Interviewer: The target is the dynein light chain roadblock: MASEVEDTLKRIQSHRGVIGTIVVNNEGIPIKSTLDNSTSVQYAGLIQQLADKARSVVRDLDPSNDLMFLRMRTKKHEIMVAPDKDFIMIVIQNPTEAQS

The starting binder is a nanobody: QVQLVESGGGSVQAGGSLRLSCAASGSTSSISRMGWFRQAPGKEREGVAALRIKDGKRYYADSVKGRFTVSLDNAKNTVYLQMNSLKPEDTALYYCAASDFTAKDPLNANGMQYWGQGTQVTVSA

Folding the sequences together gives this model.
């Protein structure tokens, strides 16, 4: 289980434009990260709260639906959030222009 | 947002020295690390030296330890690479790079957000 997550992180990190990757458990604790601990904790806490709210919005609009991923583009970078049953994967990457 | 401009490259004989400069401009207040990378023809880009801004910690590739020194002038937002005892195998295009994020491997090029255009360093035997 841990090695499967680690193998997935290695594949994502090898993609062009990926700045960092954080895996967060259901309690908001980063369990794997390519970034330093303070950044990982900050992103994990804030992004989990945002993902929980986004999940609630999707289910409130249609109870048979669920959030698959959330993509935020900011001035400086993109943040991809992919919820899973047991964790949330957060990927910070270069803007779409750099990746196209 | 952030522009990086390298200077100081050139040609030198083996055993010589060069000092590279990289001036950062734009939205620089969030930069947490800066570093130097190099790419020789036909090779992958490799990390040479990096500096964590928060505490000034310095990182070097094994191939350059003891010969190269990275340093920072905070007032000018300029990072330097002092290259001493240069060898022909140091010949490469040298890039300055920066990131708003501090990574566990600070010499990994994939984690860098901002890149300069590069400055050529050529070391003749």
């Amino acid at each position: 289980m841990a090695s499967e997550v680690e193998d997935t992180l290695k594949r994502i990190q090898s993609h062009r434009g990926v700045i960092g990757t954080i895996v967060v458990n259901n309690e908001g604790i980063p369990i794997k990260s390519t970034l330093d601990n303070s950044t990982s904790v900050q992103y994990a806490g804030l992004i989990q709260q945002l993902a929980d709210k986004a999940r609630s919005v999707v289910r409130d609009l249609d109870p048979s639906n669920d959030l698959m991923f959330l993509r935020m583009r900011t001035k400086k970078h993109e943040i991809m959030v992919a919820p899973d049953k047991d964790f949330i994967m957060i990927v910070i990457q270069n803007p779409t222009e750099a990746q196209s | 947002q952030v522009q990086l401009v390298e200077s100081g490259g050139g040609s030198v004989q083996a055993g010589g020295s060069l000092r590279l400069s990289c001036a950062a401009s734009g939205s620089t207040s969030s930069i947490s690390r800066m570093g130097w990378f190099r790419q020789a023809p036909g090779k992958e880009r490799e990390g040479v030296a990096a500096l964590r801004i928060k505490d000034g910690k310095r990182y070097y590739a094994d191939s350059v330890k003891g010969r190269f020194t990275v340093s920072l002038d905070n007032a000018k937002n300029t990072v330097y690479l002092q290259m001493n005892s240069l060898k022909p195998e140091d010949t490469a295009l040298y890039y300055c790079a920066a990131s708003d994020f501090t990574a566990k491997d600070p010499l990994n090029a994939n984690g860098m957000q901002y890149w300069g255009q590069g400055t050529q360093v050529t070391v003749s035997a």

Where is the site?

Designer: It spans target strand residues I19, G20, S33 and I92, helix residues Q13, T39 and Y43, and loop residues V18, T34, L35, D36, K76, H77, N94 and P95. Numbering is sequential along each chain. All structures and binding outcomes here are computed, not measured.

Interviewer: What about changing the binder's CDR3: D to G at position 100, F to K at 101 and N to D at 110?

Designer: The starting design has no reliable placement on the target, so its contacts are unknown. Predicted binding is weaker. The variant's placement is also uncertain, leaving no structural explanation.

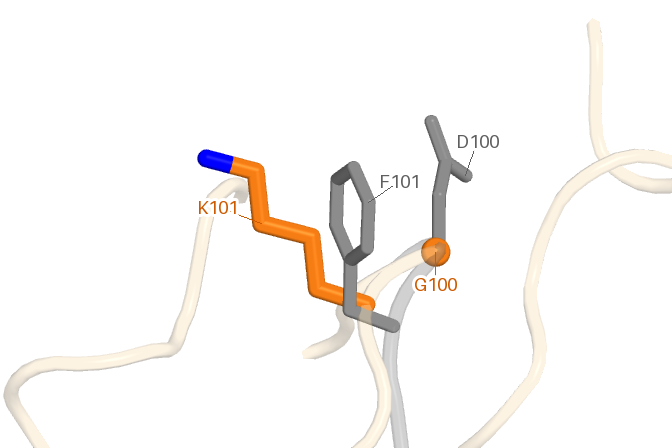
Substitutions at 100 and 101, with the old binder overlaid on the new pose (old side chains gray, new orange, target residues blue, though none is near enough here). Only one of the repeated predictions is pictured each time, with dashes for its possible hydrogen bonds; the description keeps to bonds found in a majority of the models.

Interviewer: And D to E at position 100, F to Q at 101 and K to V at 104?

Designer: These are predicted to impair binding, again without a dependable pose to interpret.

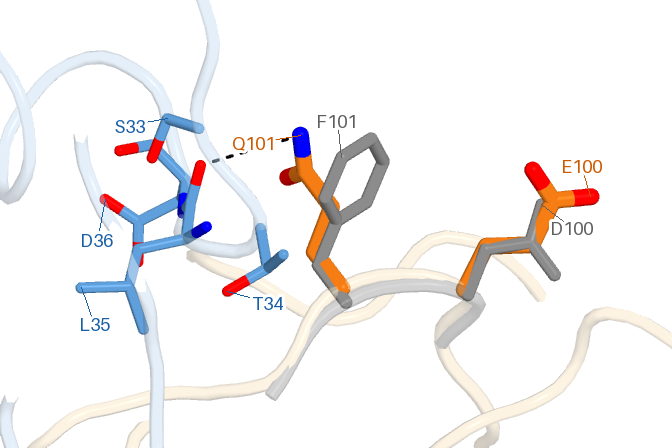
Substitutions at 100 and 101 near target S33 to D36, with the old binder overlaid.

Interviewer: D to S at position 100, with F to Y at 101?

Designer: Predicted binding is reduced, and the pose remains unresolved.

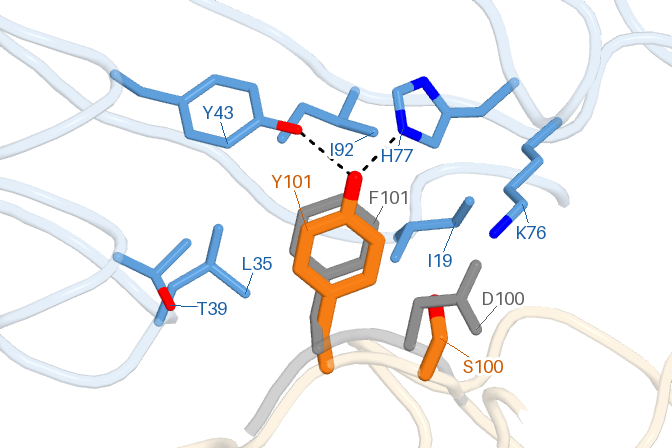
Binder S100 and Y101 near target I19, L35 and H77.

Interviewer: Suppose F to Y at position 101 comes with S to L at 30, in CDR1?

Designer: That pair is predicted to be deleterious, with no trustworthy contacts. The starting sequence remains the working design.

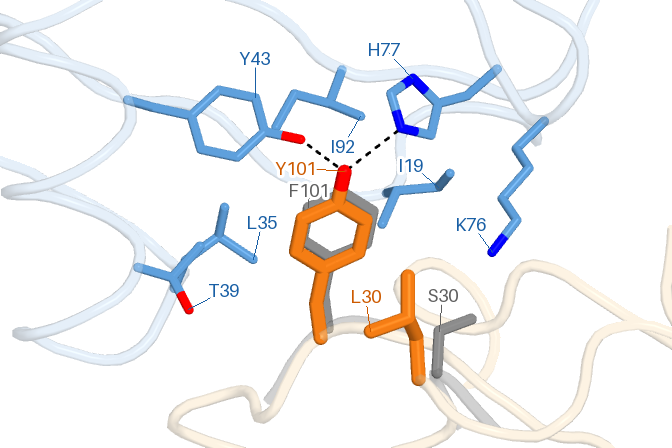
Binder L30 and Y101 with target L35, Y43 and K76.

Interviewer: How about F to L at position 101 and T to G at 102?

Designer: This variant is predicted to bind more tightly and becomes the working design. A credible pose appears, with L101 nestled among target I19, L35, Y43, H77 and I92, and G102 hydrogen bonding to target D36, backbone to backbone. Leucine may fit this largely hydrophobic pocket better than a ring, and glycine may help the loop bend, but their contributions cannot be separated.

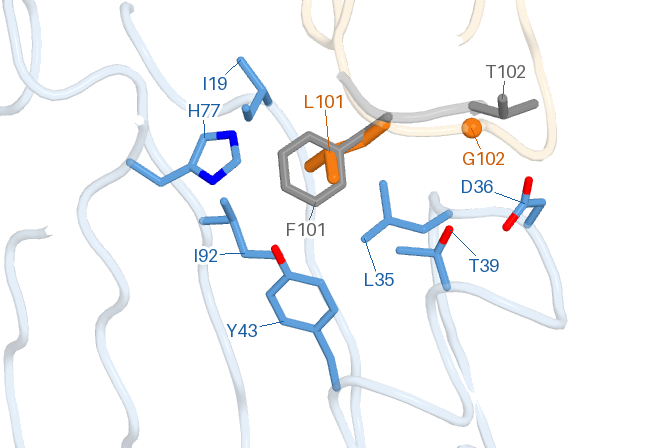
Binder L101 and G102 with target I19, L35, D36 and Y43.

Interviewer: From there, D to S at position 100 and Q to H at 113?

Designer: D100 grazes target K76 and H77, while Q113 rests against I19 and N94, its backbone hydrogen bonding to N94. Predicted binding is weaker. The pose becomes uncertain, so neither substitution can be singled out.

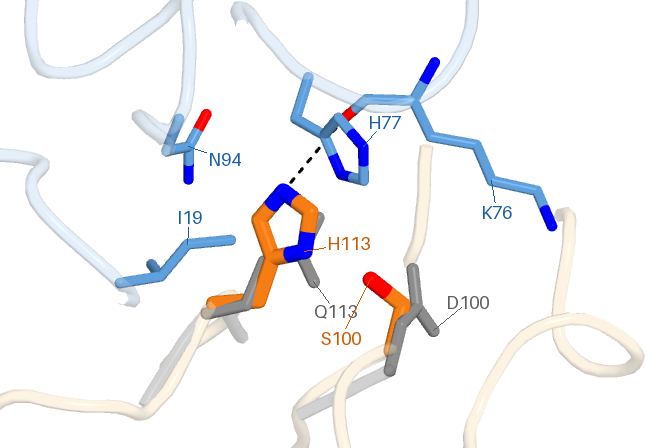
Binder S100 and H113 with target I19, K76, H77 and N94.

Interviewer: K to I at position 104, with G to Y at 111?

Designer: K104 hydrogen bonds to the backbone of target S33 and pairs backbones with T34. G111 brushes target Q13, V18 and I19. The substitutions are predicted to impair binding, and no reliable pose remains. Isoleucine's branching may disturb the backbone pairing, or tyrosine may fit poorly.

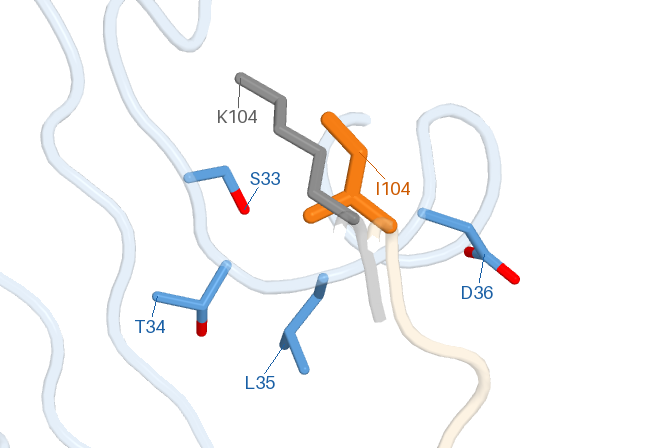
K to I at position 104, beside target S33 to D36.

Interviewer: A to I at position 103 and Q to M at 113?

Designer: A103 skims target T34, L35 and D36, and Q113 meets I19 and N94. Predicted binding is improved, so both carry forward. I103 still only skims those neighbors, and M113 lies against I19. Elsewhere, salt bridges form from binder R33 to target D36 and from binder D100 to target K76, suggesting that the benefit may be indirect.

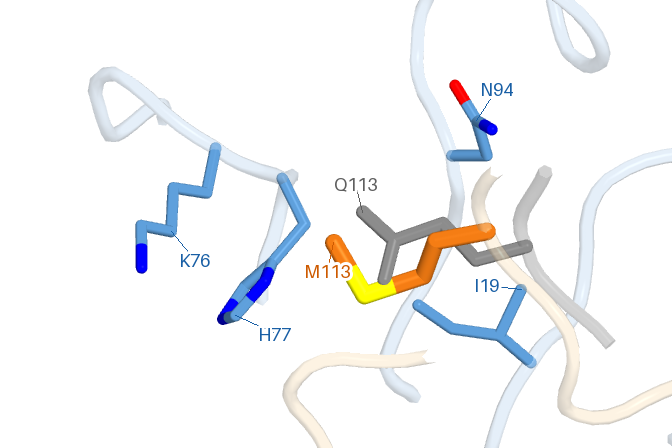
Q to M at position 113, with target I19 and N94.

Interviewer: What of S to D at position 30 and G to F at 111?

Designer: S30 hydrogen bonds to target K76, and G111 hardly reaches I19. The pair is predicted to be beneficial and joins the working design. D30 forms a salt bridge with K76, while F111 covers target I19 and T34. Binder D100 trades K76 for a hydrogen bond to target H77, and M113 leaves I19. Charge pairing and added nonpolar burial could both contribute.

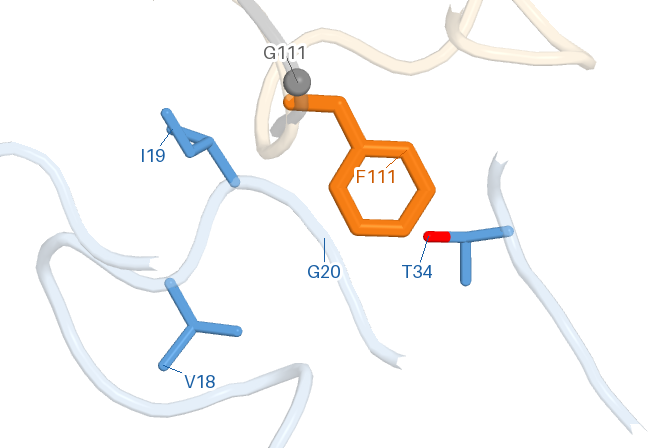
G to F at position 111, beside target V18, I19, G20 and T34.

Interviewer: S to K at position 32, R to T at 58 in CDR2, and S to V at 99?

Designer: None of the old residues contacts the target consistently. Predicted binding is stronger, and all three are kept. Only V99 reaches the target, lightly, at I19. Binder D30 and D100 settle against target K76 and H77 respectively, while M113 loses a backbone hydrogen bond to N94. These shifts do not clearly explain the gain.

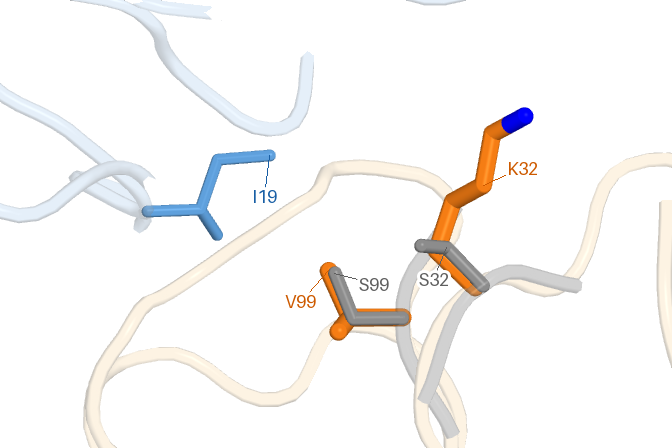
Binder K32 and V99 with target I19.

Interviewer: R to K at position 33, with D to S at 100?

Designer: R33 makes the salt bridge with target D36, and D100 leans on and hydrogen bonds to H77. This variant is predicted to bind more weakly. K33 has no lasting contact, and S100 just grazes H77. Lysine keeps the charge but may lack arginine's reach and geometry.

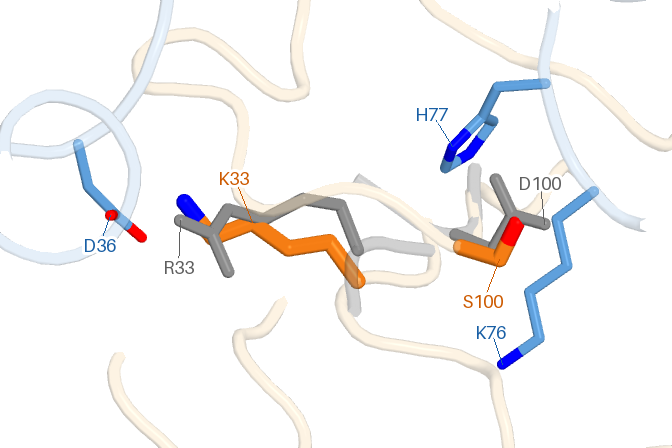
Binder K33 and S100 with target D36, K76 and H77.

Interviewer: D to E at position 30 and D to K at 100?

Designer: These aspartates engage target K76 and H77 respectively. Predicted binding is much weaker. E30 still touches K76 but loses the salt bridge, and K100 leaves H77, only brushing K76. The longer acid may be misaligned, and a positive charge probably sits poorly near that lysine.

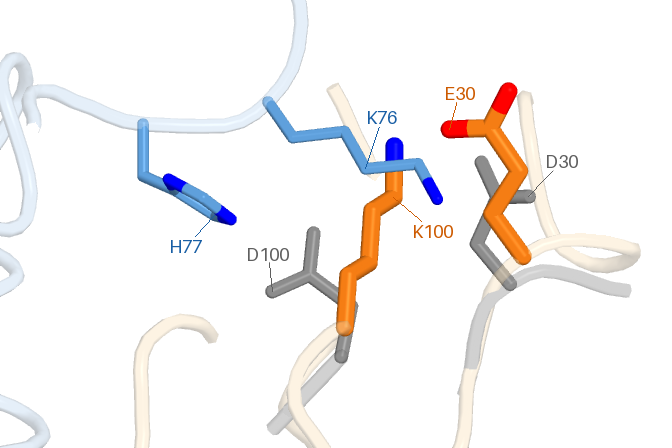
Binder E30 and K100 with target K76 and H77.

Interviewer: G to D at position 102 and K to A at 104?

Designer: G102 pairs backbones with target D36. K104 bonds to the S33 and T34 backbones and lies along T34 and L35. Predicted binding is essentially unchanged, so the working design stays. Both backbone-to-backbone bonds survive. D102 gains contact with target T39 but approaches the like-charged D36, while A104 keeps L35 and loses S33. Gains and losses may cancel, or the backbone may matter most here.

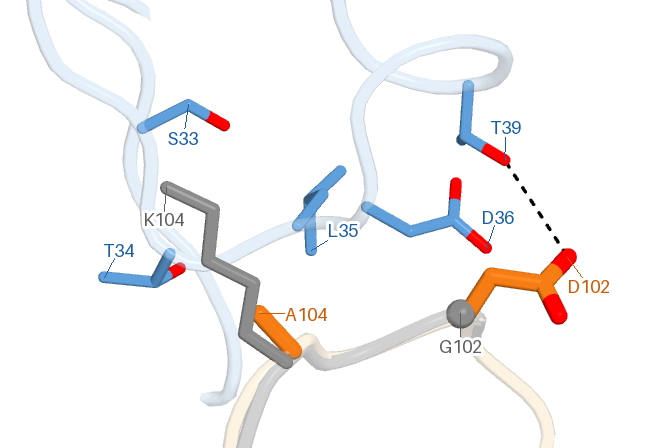
Binder D102 and A104 with target S33 to D36 and T39.

Interviewer: D to Y at position 100, with F to K at 111?

Designer: D100 holds target H77, and F111 covers I19 and T34. The pair is predicted to impair binding severely. Y100 lies against target K76 without the H77 bond. K111 keeps I19 and hydrogen bonds to the V18 backbone, but loses T34. The new contacts apparently cannot replace the old.

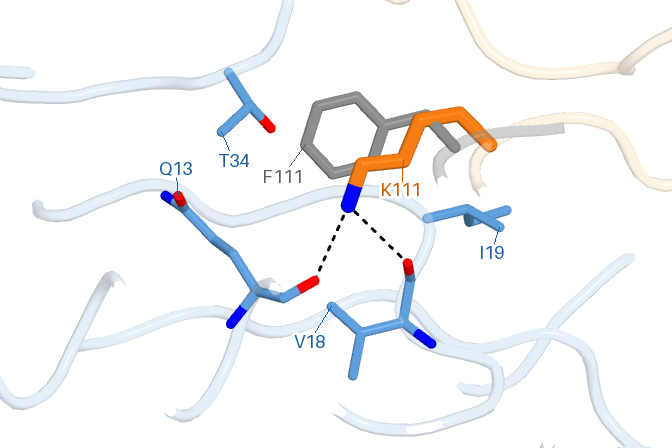
F to K at position 111, with target Q13, V18, I19 and T34.

Interviewer: And F to K at position 111 with K to R at 104?

Designer: F111 contacts target I19 and T34, and K104 runs along S33 to L35. Predicted binding is reduced. R104 keeps the T34 pairing and exchanges the S33 bond for bonds to target N37 and the L35 backbone, while K111 behaves as before. Losing the aromatic ring is a plausible shared cause, though it is never isolated.

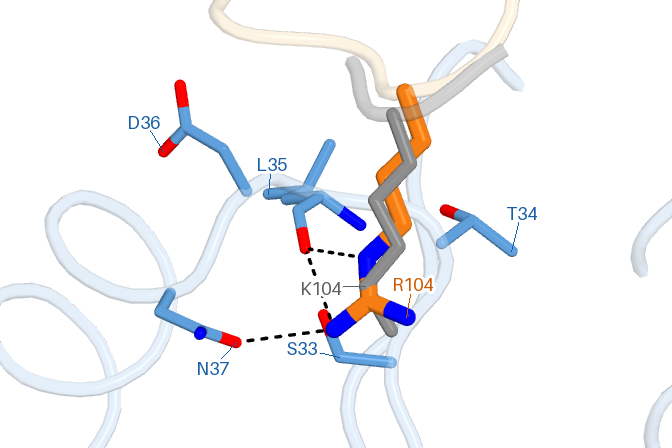
K to R at position 104, beside target S33 to N37.

Interviewer: L to Y at position 101 and K to L at 104?

Designer: L101 fills the pocket of target I19, L35, Y43 and I92, and K104 bonds to S33 and T34. The variant is predicted to bind far more weakly and cannot be placed reliably. Tyrosine may be too bulky, consistent with the uncertain poses whenever 101 is aromatic, but L104 could contribute too.

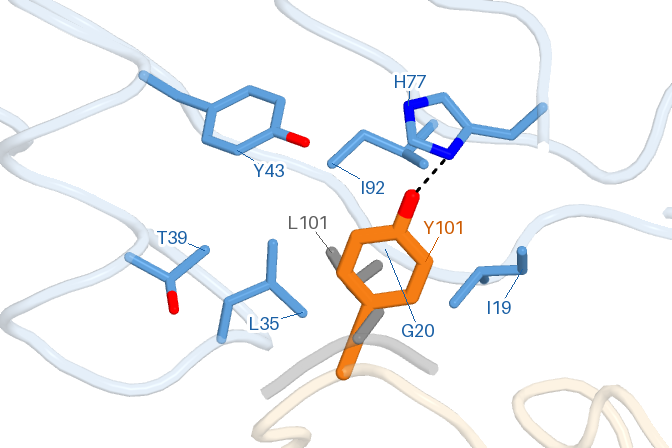
L to Y at position 101, among target I19, L35, Y43 and I92.

Interviewer: L to N at position 101 and F to M at 111?

Designer: L101 occupies that pocket, and F111 spans target I19 and T34. Predicted binding is greatly reduced. M111 keeps both partners, whereas N101 retains only L35. That points toward a polar amide suiting the hydrophobic pocket poorly, although binder D30 also loses its close packing with target K76.

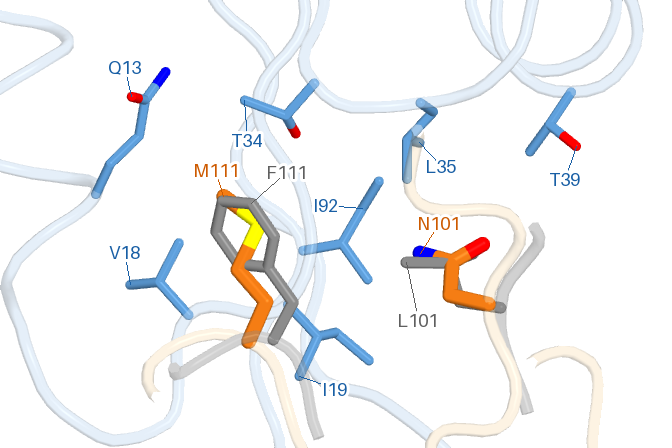
Binder N101 and M111 with target I19, T34, L35 and I92.

Interviewer: Which design is best overall?

Designer: The working design carrying D30, K32, T58, V99, L101, G102, I103, F111 and M113. Its predicted binding is far stronger than the starting design's, with moderate confidence in the modelled interface.

Its sequence is: QVQLVESGGGSVQAGGSLRLSCAASGSTSDIKRMGWFRQAPGKEREGVAALRIKDGKTYYADSVKGRFTVSLDNAKNTVYLQMNSLKPEDTALYYCAAVDLGIKDPLNANFMMYWGQGTQVTVSA

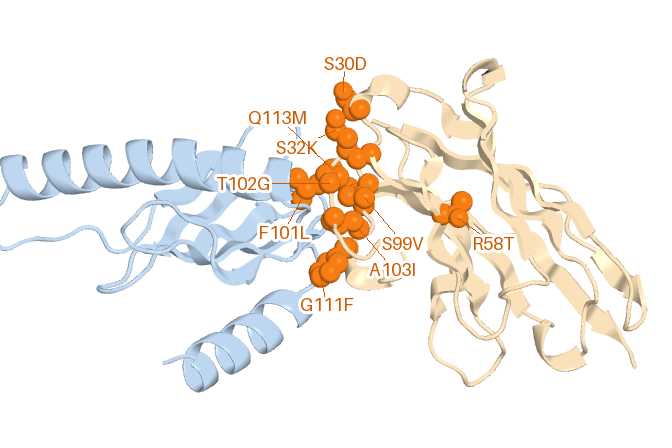
The final complex, target pale blue and binder pale orange, with side chains that differ from the start as orange spheres.

Interviewer: What does this target want from a binder?

Designer: The predictions favor a hydrophobic center, with leucine at 101 among target I19, L35, Y43 and I92, and phenylalanine at 111 over I19 and T34. Binder I103 and M113 add contact with target L35 and N94. Positions 102 and 104 pair backbones with target D36 and T34, and tolerate some side-chain change. Around this center, the predictions favor matched polar partners: aspartate at 30 for target K76, arginine at 33 for D36, and aspartate at 100 for H77.

They argue against aromatic or polar residues at 101, lysine at 111, isoleucine or leucine at 104, and replacing D100. Because the substitutions always come in groups, each single-position preference remains an inference.